# Substitutions in a nanobody designed against ZapA

The target is the cell division protein ZapA from Pseudomonadota: MSNTSLGAELQQLSYSLEILIIKEPDIDRKEQLREKLQKVLNIIRELVDANVLAATQEYTKARESVEQVNAKILVAIQDLAKVAETINNVSKALDILEKLLKAAKP

The starting nanobody, numbered sequentially rather than by an antibody scheme: QVQLQESGGGLVQAGGSLRLSCAASGSISKNPVMTWYRQAPGKQREWVATMLIGGQLVYASSVEGRFTLSRDNAKNTVYLQMNSLKPEDTAVYYCNLYQNFQRYWGQGTQVTVSS

The predicted pose of the binder on its target:
Amino acid sequence: MSNTSLGAELQQLSYSLEILIIKEPDIDRKEQLREKLQKVLNIIRELVDANVLAATQEYTKARESVEQVNAKILVAIQDLAKVAETINNVSKALDILEKLLKAAKP
Amino acid sequence: QVQLQESGGGLVQAGGSLRLSCAASGSISKNPVMTWYRQAPGKQREWVATMLIGGQLVYASSVEGRFTLSRDNAKNTVYLQMNSLKPEDTAVYYCNLYQNFQRYWGQGTQVTVSS
Repeated sequence: MSNTSLGAELQQLSYSLEILIIKEPDIDRKEQLREKLQKVLNIIRELVDANVLAATQEYTKARESVEQVNAKILVAIQDLAKVAETINNVSKALDILEKLLKAAKP
Repeated sequence: QVQLQESGGGLVQAGGSLRLSCAASGSISKNPVMTWYRQAPGKQREWVATMLIGGQLVYASSVEGRFTLSRDNAKNTVYLQMNSLKPEDTAVYYCNLYQNFQRYWGQGTQVTVSS
């Protein structure tokens, strides 16, 4: 399996979260998903501005974390009972993305 | 730059079928996210179906089992096959492409389903 780029995985993450928000009927979980999506979009903008290098361990860890969360979101789209767990997994991926961002800034 | 052209809309009787096309031109990435939305008069735009980066297909509950997404890679074209159409499916259908964190919209194609 070729490595999908972090950029491609982040595109998937942002759009699949939008789909999950559309499908989620619970207002509180829907708002939690919106909050996570906003944080994802903010981090994407900052990572683009920072010209992140693909050769770092932080990049690799972030890419793998987002790839795993993307797989979980696809399951949650088909089974909304998994949304609360998925929100937690997005939060963990955001923590790893923030570490990547800090490592990219001097 | 990306440009989208929808086609294939029209008037059809309930129970009938239509196939919508969305042809993309310009600088198209390998795996854009392609989405159909629809908007009926006086209503908010509604998500219909999405083809995600890995080719995974997701549908709104209202169309699942009746609508099918597909792609012709050689033509950079996504299709929405709409079967068992209902008057409630009447709307302008919009194609959306998402790549490089940018969204591109077509101008829409009208679908009218008569009873």

All structures, and all verdicts on whether binding rises, falls or holds, are computed rather than measured.

Trial 1. Phe101Leu changes a CDR3 residue that rests against Gly7, Leu10, Gln11 and Ile44 of ZapA. The modelled interaction gets weaker, so the starting design remains the incumbent. No reliable pose emerges to show the new contacts, but leucine, though still hydrophobic, may cover this largely nonpolar patch less well than a flat ring.

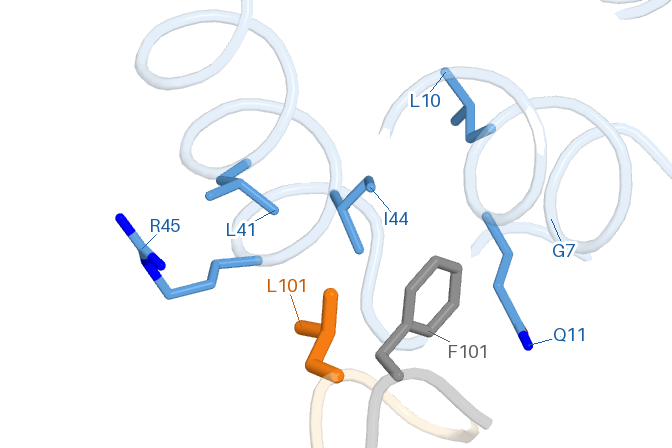
Phe101Leu near ZapA's Gly7, Leu10, Gln11 and Ile44, with the old side chain gray, the new one orange and target residues blue. In every panel, a dashed line is a polar contact in that particular model; the text goes by what most predictions agree on, which may be fewer bonds.

Trial 2. Phe101Tyr adds a hydroxyl to the same ring, beside the target's Leu10 and Ile44. The result is a much weaker modelled interaction. The nanobody again cannot be placed with confidence. An aromatic ring is evidently not enough, perhaps because the hydroxyl lacks room or a hydrogen-bonding partner.

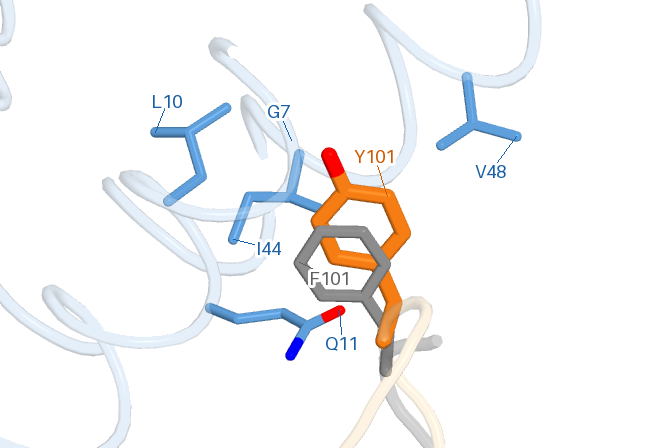
Phe101Tyr with target residues Gly7, Leu10, Gln11, Ile44 and Val48.

Trial 3. Thr35Leu replaces a CDR1 threonine that both touches ZapA's Tyr15 and hydrogen-bonds to it. This weakens the modelled interaction and leaves the pose uncertain. Leucine is bulkier and has no hydroxyl, so crowding, loss of the hydrogen bond or both could be responsible.

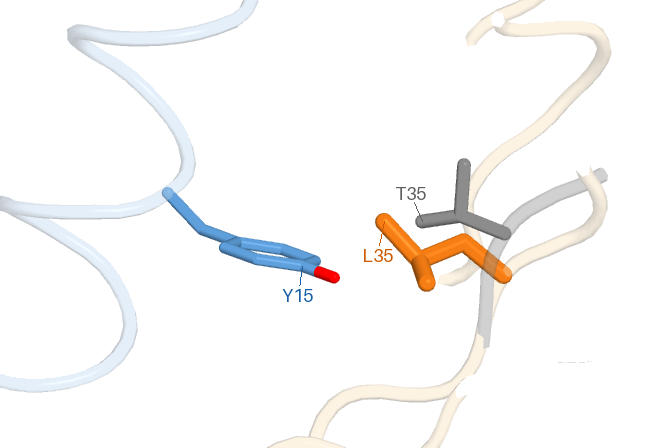
Thr35Leu beside the target's Tyr15.

Trial 4. Phe101Val puts a short, branched side chain in place of the ring that meets ZapA's Gly7, Leu10, Gln11 and Ile44. The modelled interaction weakens sharply. There is no dependable pose to inspect, though valine plausibly falls short of the surface that phenylalanine reaches.

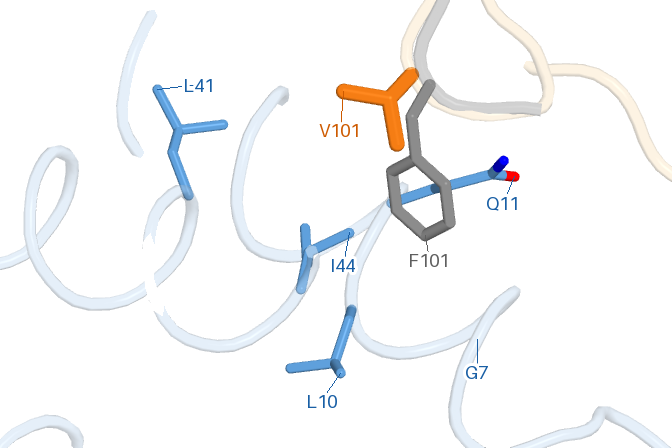
Phe101Val shown with Gly7, Leu10, Gln11, Leu41 and Ile44 of ZapA.

Trial 5. Leu52Phe enlarges a CDR2 residue that lies against the target's Gln12 and Ile19. The modelled interaction gets stronger, and this design becomes the incumbent. Phe52 keeps Gln12 and trades Ile19 for Tyr15, Ser16 and Leu74. Elsewhere, the nanobody's Thr50 and Val58 also let go of Ile19, and its Phe101 loses Gly7. The broader ring probably makes up for this by spanning helical surfaces far apart in ZapA's sequence.

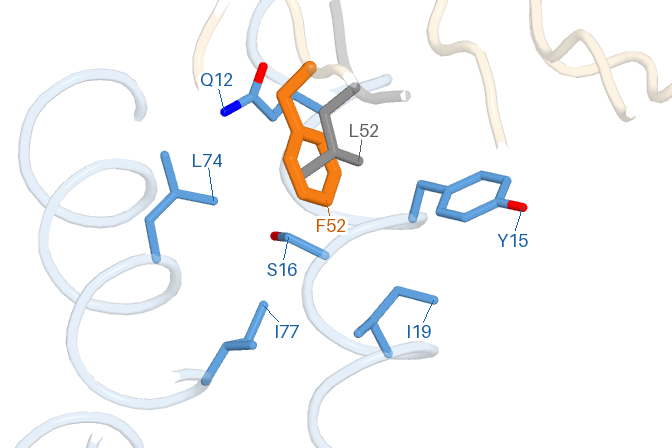
Leu52Phe among target residues Gln12, Tyr15, Ser16, Ile19 and Leu74.

Trial 6. Tyr98Asp alters a CDR3 residue that leans on ZapA's Gln11 and Tyr15, hydrogen-bonds to Ser14 and makes a backbone hydrogen bond with Gln11. The modelled interaction comes out weaker. Asp98 keeps its Gln11 contacts and adds a hydrogen bond there, while the nanobody's Phe101 regains Gly7. However, Asp98 touches neither Ser14 nor Tyr15, which may outweigh those gains in this incumbent.

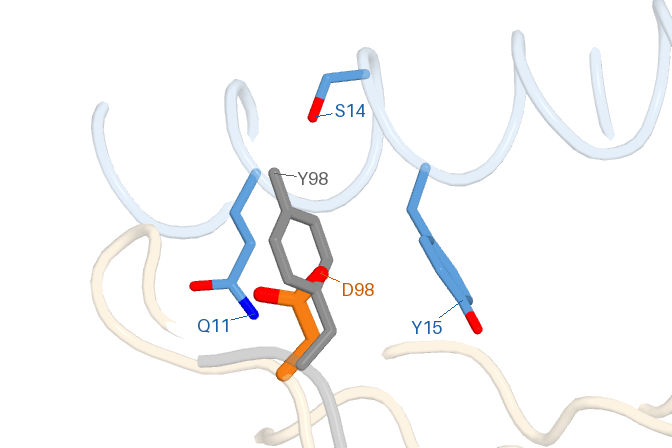
Tyr98Asp with ZapA's Gln11, Ser14 and Tyr15.

Trial 7. Tyr98Glu tries a longer acid in place of the tyrosine that contacts the target's Gln11, Ser14 and Tyr15. Here too the modelled interaction is weaker. Glu98 reaches Tyr15 but loses Gln11 and Ser14, which suggests that a flexible, charged chain reproduces only part of the tyrosine's fit.

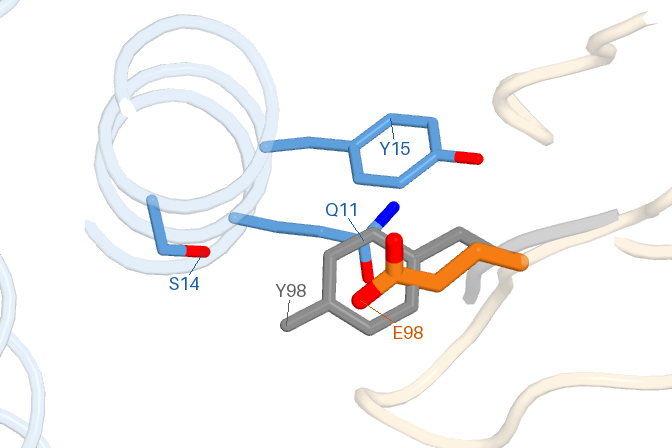
Tyr98Glu alongside Gln11, Ser14 and Tyr15 of the target.

Trial 8. Phe101Leu is now applied to the incumbent carrying Phe52, in which the CDR3 ring touches ZapA's Leu10, Gln11 and Ile44. The modelled interaction becomes much weaker, with no trustworthy pose. The change in CDR2 does not appear to have made the ring in CDR3 any more dispensable.

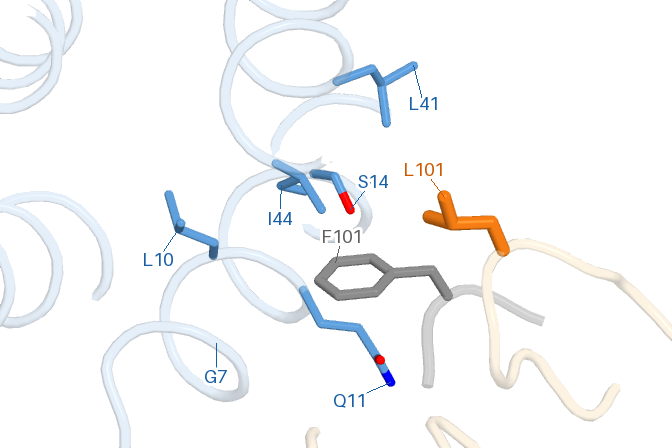
Phe101Leu in the Phe52 design, near target residues Leu10, Gln11, Ser14 and Ile44.

Trial 9. Val58Thr swaps a methyl group for a hydroxyl in a CDR2 residue that touches ZapA's Ile77. The substitution weakens the modelled interaction. Thr58 still meets Ile77, but the nanobody's Phe52 loses contact with Tyr15. Since threonine and valine have nearly the same shape, the likely problem is a polar group next to a hydrophobic partner.

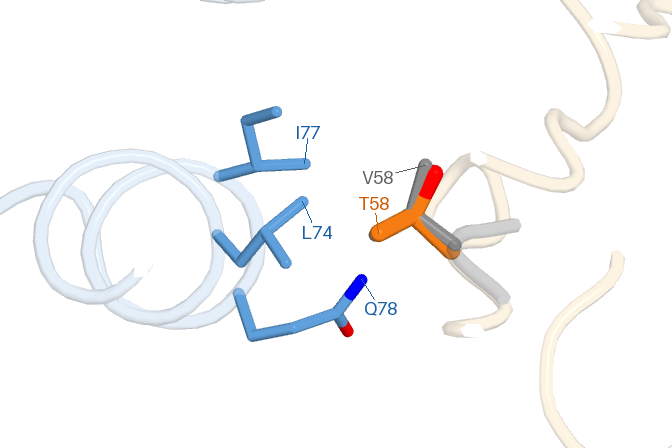
Val58Thr with the target's Leu74, Ile77 and Gln78.

Trial 10. Phe101Pro replaces the side chain lying against ZapA's Leu10, Gln11 and Ile44 with a small ring tied to the backbone. A much weaker modelled interaction follows, and the pose cannot be pinned down. Proline lacks phenylalanine's reach and may also distort the CDR3 loop.

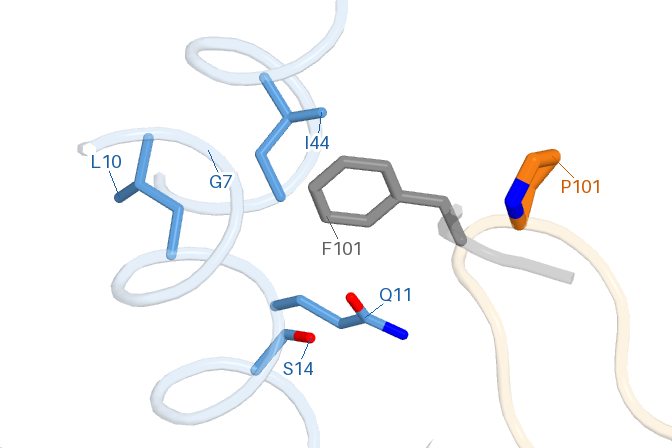
Phe101Pro near Gly7, Leu10, Gln11, Ser14 and Ile44 of ZapA.

Trial 11. Gly54Lys adds a long, positively charged side chain at a CDR2 position with no consistent target contact. The modelled interaction gets much stronger, giving a new incumbent with both Phe52 and Lys54. The lysine forms salt bridges with ZapA's Glu9 and Glu67 and rests against Thr4, in a loop near the start of the target chain. Pairing with these previously unused negative charges is the most likely source of the gain.

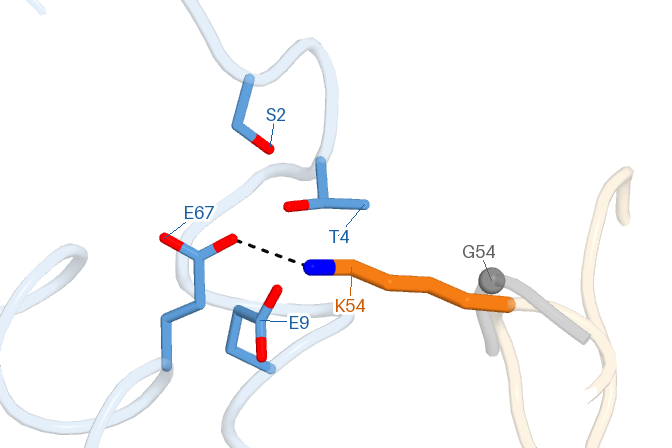
Gly54Lys with target residues Ser2, Thr4, Glu9 and Glu67.

Trial 12. Tyr98Trp offers a larger aromatic where tyrosine touches ZapA's Gln11 and Tyr15 and hydrogen-bonds to Ser14. The modelled interaction gets weaker. Trp98 lies against all of these and makes a backbone hydrogen bond with Gln11, but the hydrogen bond to Ser14 is gone. On the nanobody, Val33 and Gln99 also pick up Gln11, and Tyr37 settles against the target's Tyr15. With so much added contact, the structure offers no clear explanation for the decline.

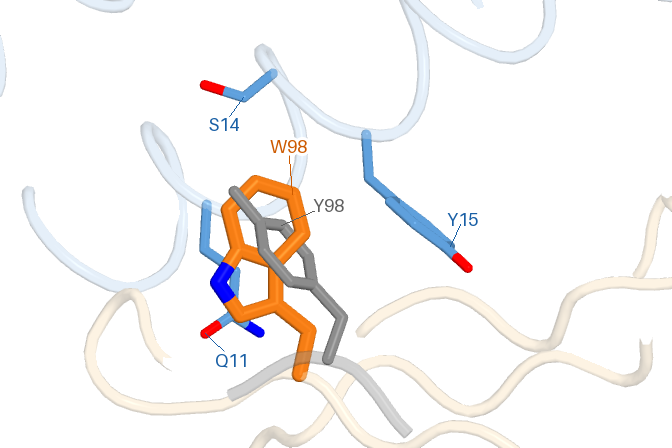
Tyr98Trp beside ZapA's Gln11, Ser14 and Tyr15.

Trial 13. Gln99Thr shortens a CDR3 residue that only grazes the target's Gln11. The modelled interaction is essentially unchanged, and the incumbent keeps its glutamine. Threonine makes the same glancing contact, so this side chain probably contributes little to the interface.

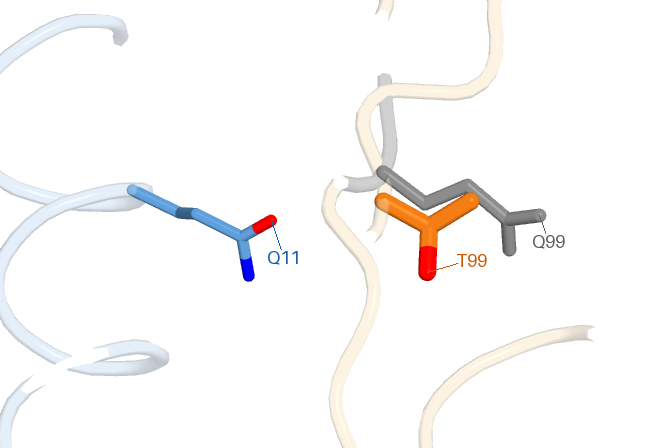
Gln99Thr near the target's Gln11.

Trial 14. Val33Ile adds a carbon to a CDR1 side chain that sits against ZapA's Tyr15. This strengthens the modelled interaction, and Ile33 joins Phe52 and Lys54 in the incumbent. Isoleucine holds on to Tyr15 and also reaches Gln12, about a helical turn away. It seems to fill a little spare room while keeping valine's branched, nonpolar character.

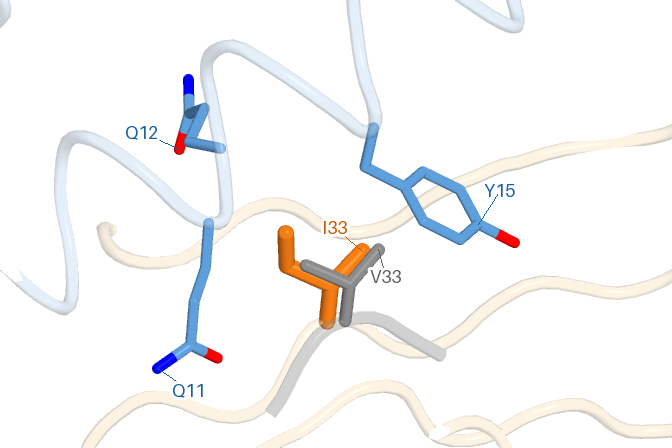
Val33Ile with Gln11, Gln12 and Tyr15 of ZapA.

Trial 15. Thr35Ser removes the methyl group from the CDR1 residue that touches and hydrogen-bonds to the target's Tyr15. The modelled interaction holds about steady, and the substitution is not carried forward. Ser35 keeps the hydrogen bond but not the packing, and the nanobody's framework Trp47 loses contact with ZapA's Lys23. Together with Thr35Leu, this suggests that a small side chain with a hydroxyl matters more than the methyl does.

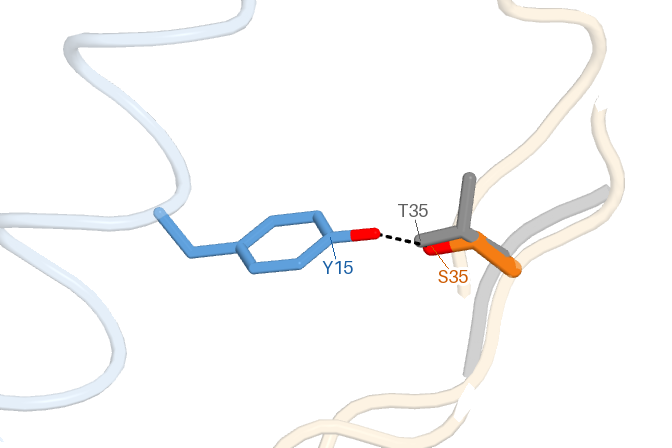
Thr35Ser next to ZapA's Tyr15.

Trial 16. Lys54Gly returns to the starting residue, removing the side chain that touches ZapA's Thr4 and pairs with Glu9 and Glu67. The modelled interaction is much weaker, so Lys54 stays. Glycine makes no lasting contact with the target. The reversal mirrors trial 11 and supports crediting the lysine itself, even with Ile33 present.

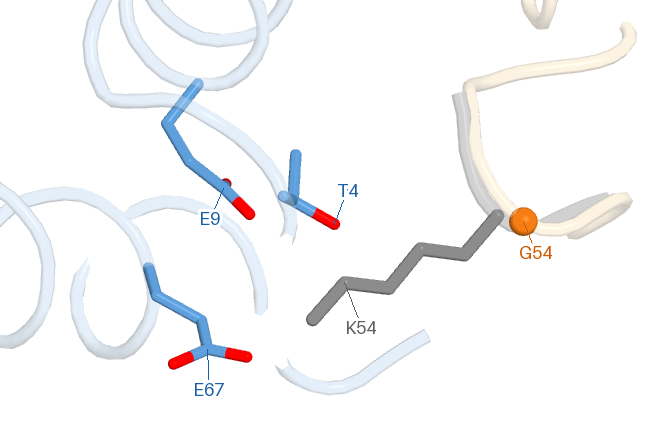
Lys54Gly with the target's Thr4, Glu9 and Glu67.

Trial 17. Tyr98Asp is repeated in an incumbent that now includes Ile33 and Lys54, with the tyrosine still contacting ZapA's Gln11, Ser14 and Tyr15. This time the modelled interaction stays about level, and Tyr98 is retained. Asp98 touches Tyr15 and makes a backbone hydrogen bond with Gln11, while the nanobody's Ile33 extends to Gln11. Those contacts may compensate for the missing ring. The contrast with trial 6 suggests that the hydrogen bond to Ser14 is not essential and that a substitution's cost depends on the rest of the design.

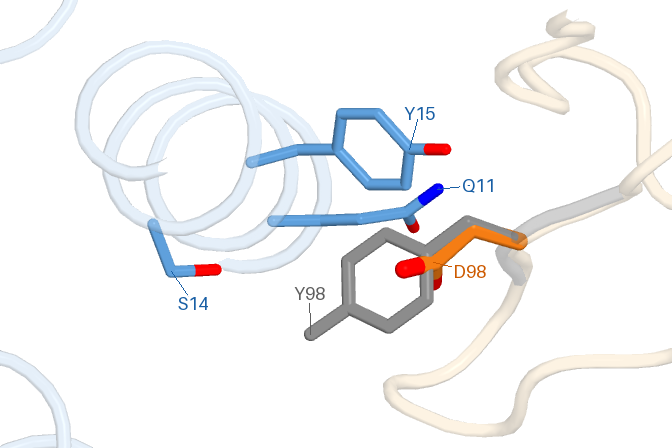
Tyr98Asp in the design carrying Ile33 and Lys54, with target residues Gln11, Ser14 and Tyr15.

Trial 18. Ile53Thr puts a smaller, polar residue at a CDR2 position that lies against ZapA's Thr4, Ala8, Glu9 and Gln12 and makes a backbone hydrogen bond with Gln12. The modelled interaction gets far weaker. Thr53 merely brushes Gln12, and the nanobody's Asn31 loses its contact with Ala8. Since even the backbone bond disappears, isoleucine's nonpolar bulk probably helps seat the loop against the target.

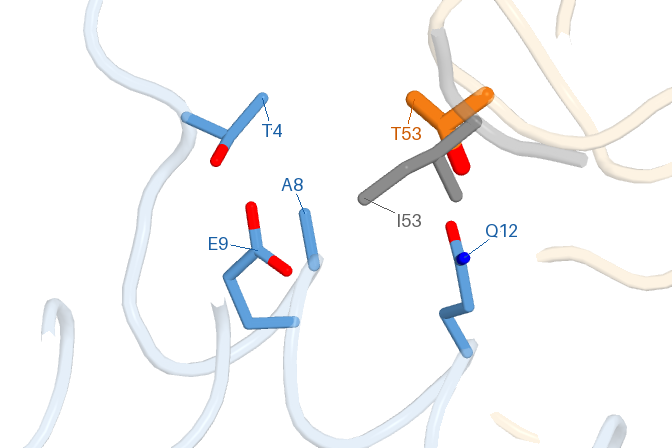
Ile53Thr among Thr4, Ala8, Glu9 and Gln12 of ZapA.

Trial 19. Phe52Ser exchanges the CDR2 ring that meets the target's Gln12, Tyr15, Ser16 and Leu74 for a small polar side chain. The outcome is a much weaker modelled interaction. Ser52 only skims Gln12 and Leu74, and its neighbours rearrange. The nanobody's Val58 shifts from Ile77 to Leu74, its Lys54 presses against Glu67, and its Tyr59 gains a backbone hydrogen bond with Gln78. Meanwhile, its Asn31 and Ile53 lose ZapA's Ala8 and Thr4, respectively. The progression from serine through leucine to phenylalanine suggests that this site rewards hydrophobic bulk.

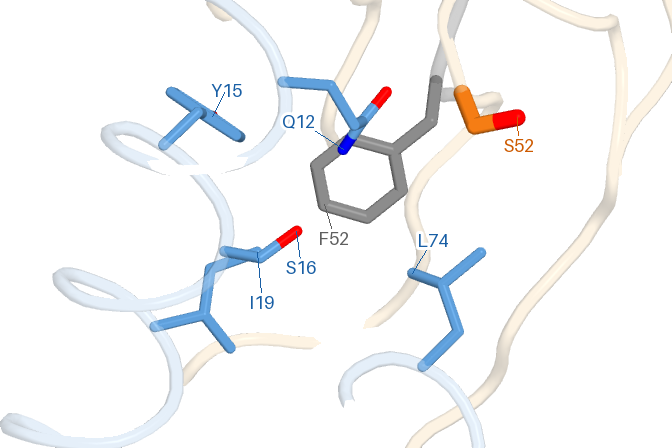
Phe52Ser with target residues Gln12, Tyr15, Ser16, Ile19 and Leu74.

The best design overall carries Val33Ile/Leu52Phe/Gly54Lys. Its modelled interaction is much stronger than that of the starting nanobody, and its interface is predicted with confidence.

Its sequence is: QVQLQESGGGLVQAGGSLRLSCAASGSISKNPIMTWYRQAPGKQREWVATMFIKGQLVYASSVEGRFTLSRDNAKNTVYLQMNSLKPEDTAVYYCNLYQNFQRYWGQGTQVTVSS

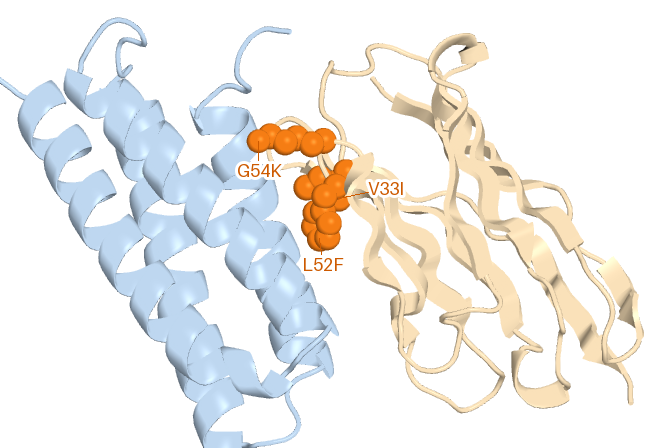
The final complex, with ZapA pale blue, the nanobody pale orange and the side chains that differ from the start shown as orange spheres.

The predictions favor a binder that surrounds ZapA's Tyr15 with both nonpolar surfaces and hydrogen-bonding groups. The nanobody's Ile33, Phe52 and Tyr98 lie against that ring, while its Thr35, Tyr37 and Asn96 hydrogen-bond to it. Isoleucine is preferred to valine at binder position 33, and position 35 suits a small hydroxyl-bearing residue, either threonine or serine. Tyrosine is the safest choice tried at 98, although aspartate matches it in one setting. The nanobody's Trp47 against the target's Ile19 and Lys23, and its Arg103 paired with Glu18, also contribute contacts but are untested.

In CDR2, the predictions favor a large hydrophobic ring at 52 reaching from the target's Gln12 to Leu74, isoleucine at 53 beside Ala8, and nonpolar valine at 58 against Ile77. They strongly favor lysine at 54, where its positive charge meets ZapA's Glu9 and Glu67. In CDR3, the patch around the target's Leu10 and Ile44 calls for phenylalanine at binder position 101, while position 99 accepts glutamine or threonine.

The changes to avoid, by these predictions, are small polar residues at binder positions 52, 53 and 58, glycine at 54, leucine at 35, glutamate or tryptophan at 98, and every replacement tried for Phe101, even one as similar as tyrosine.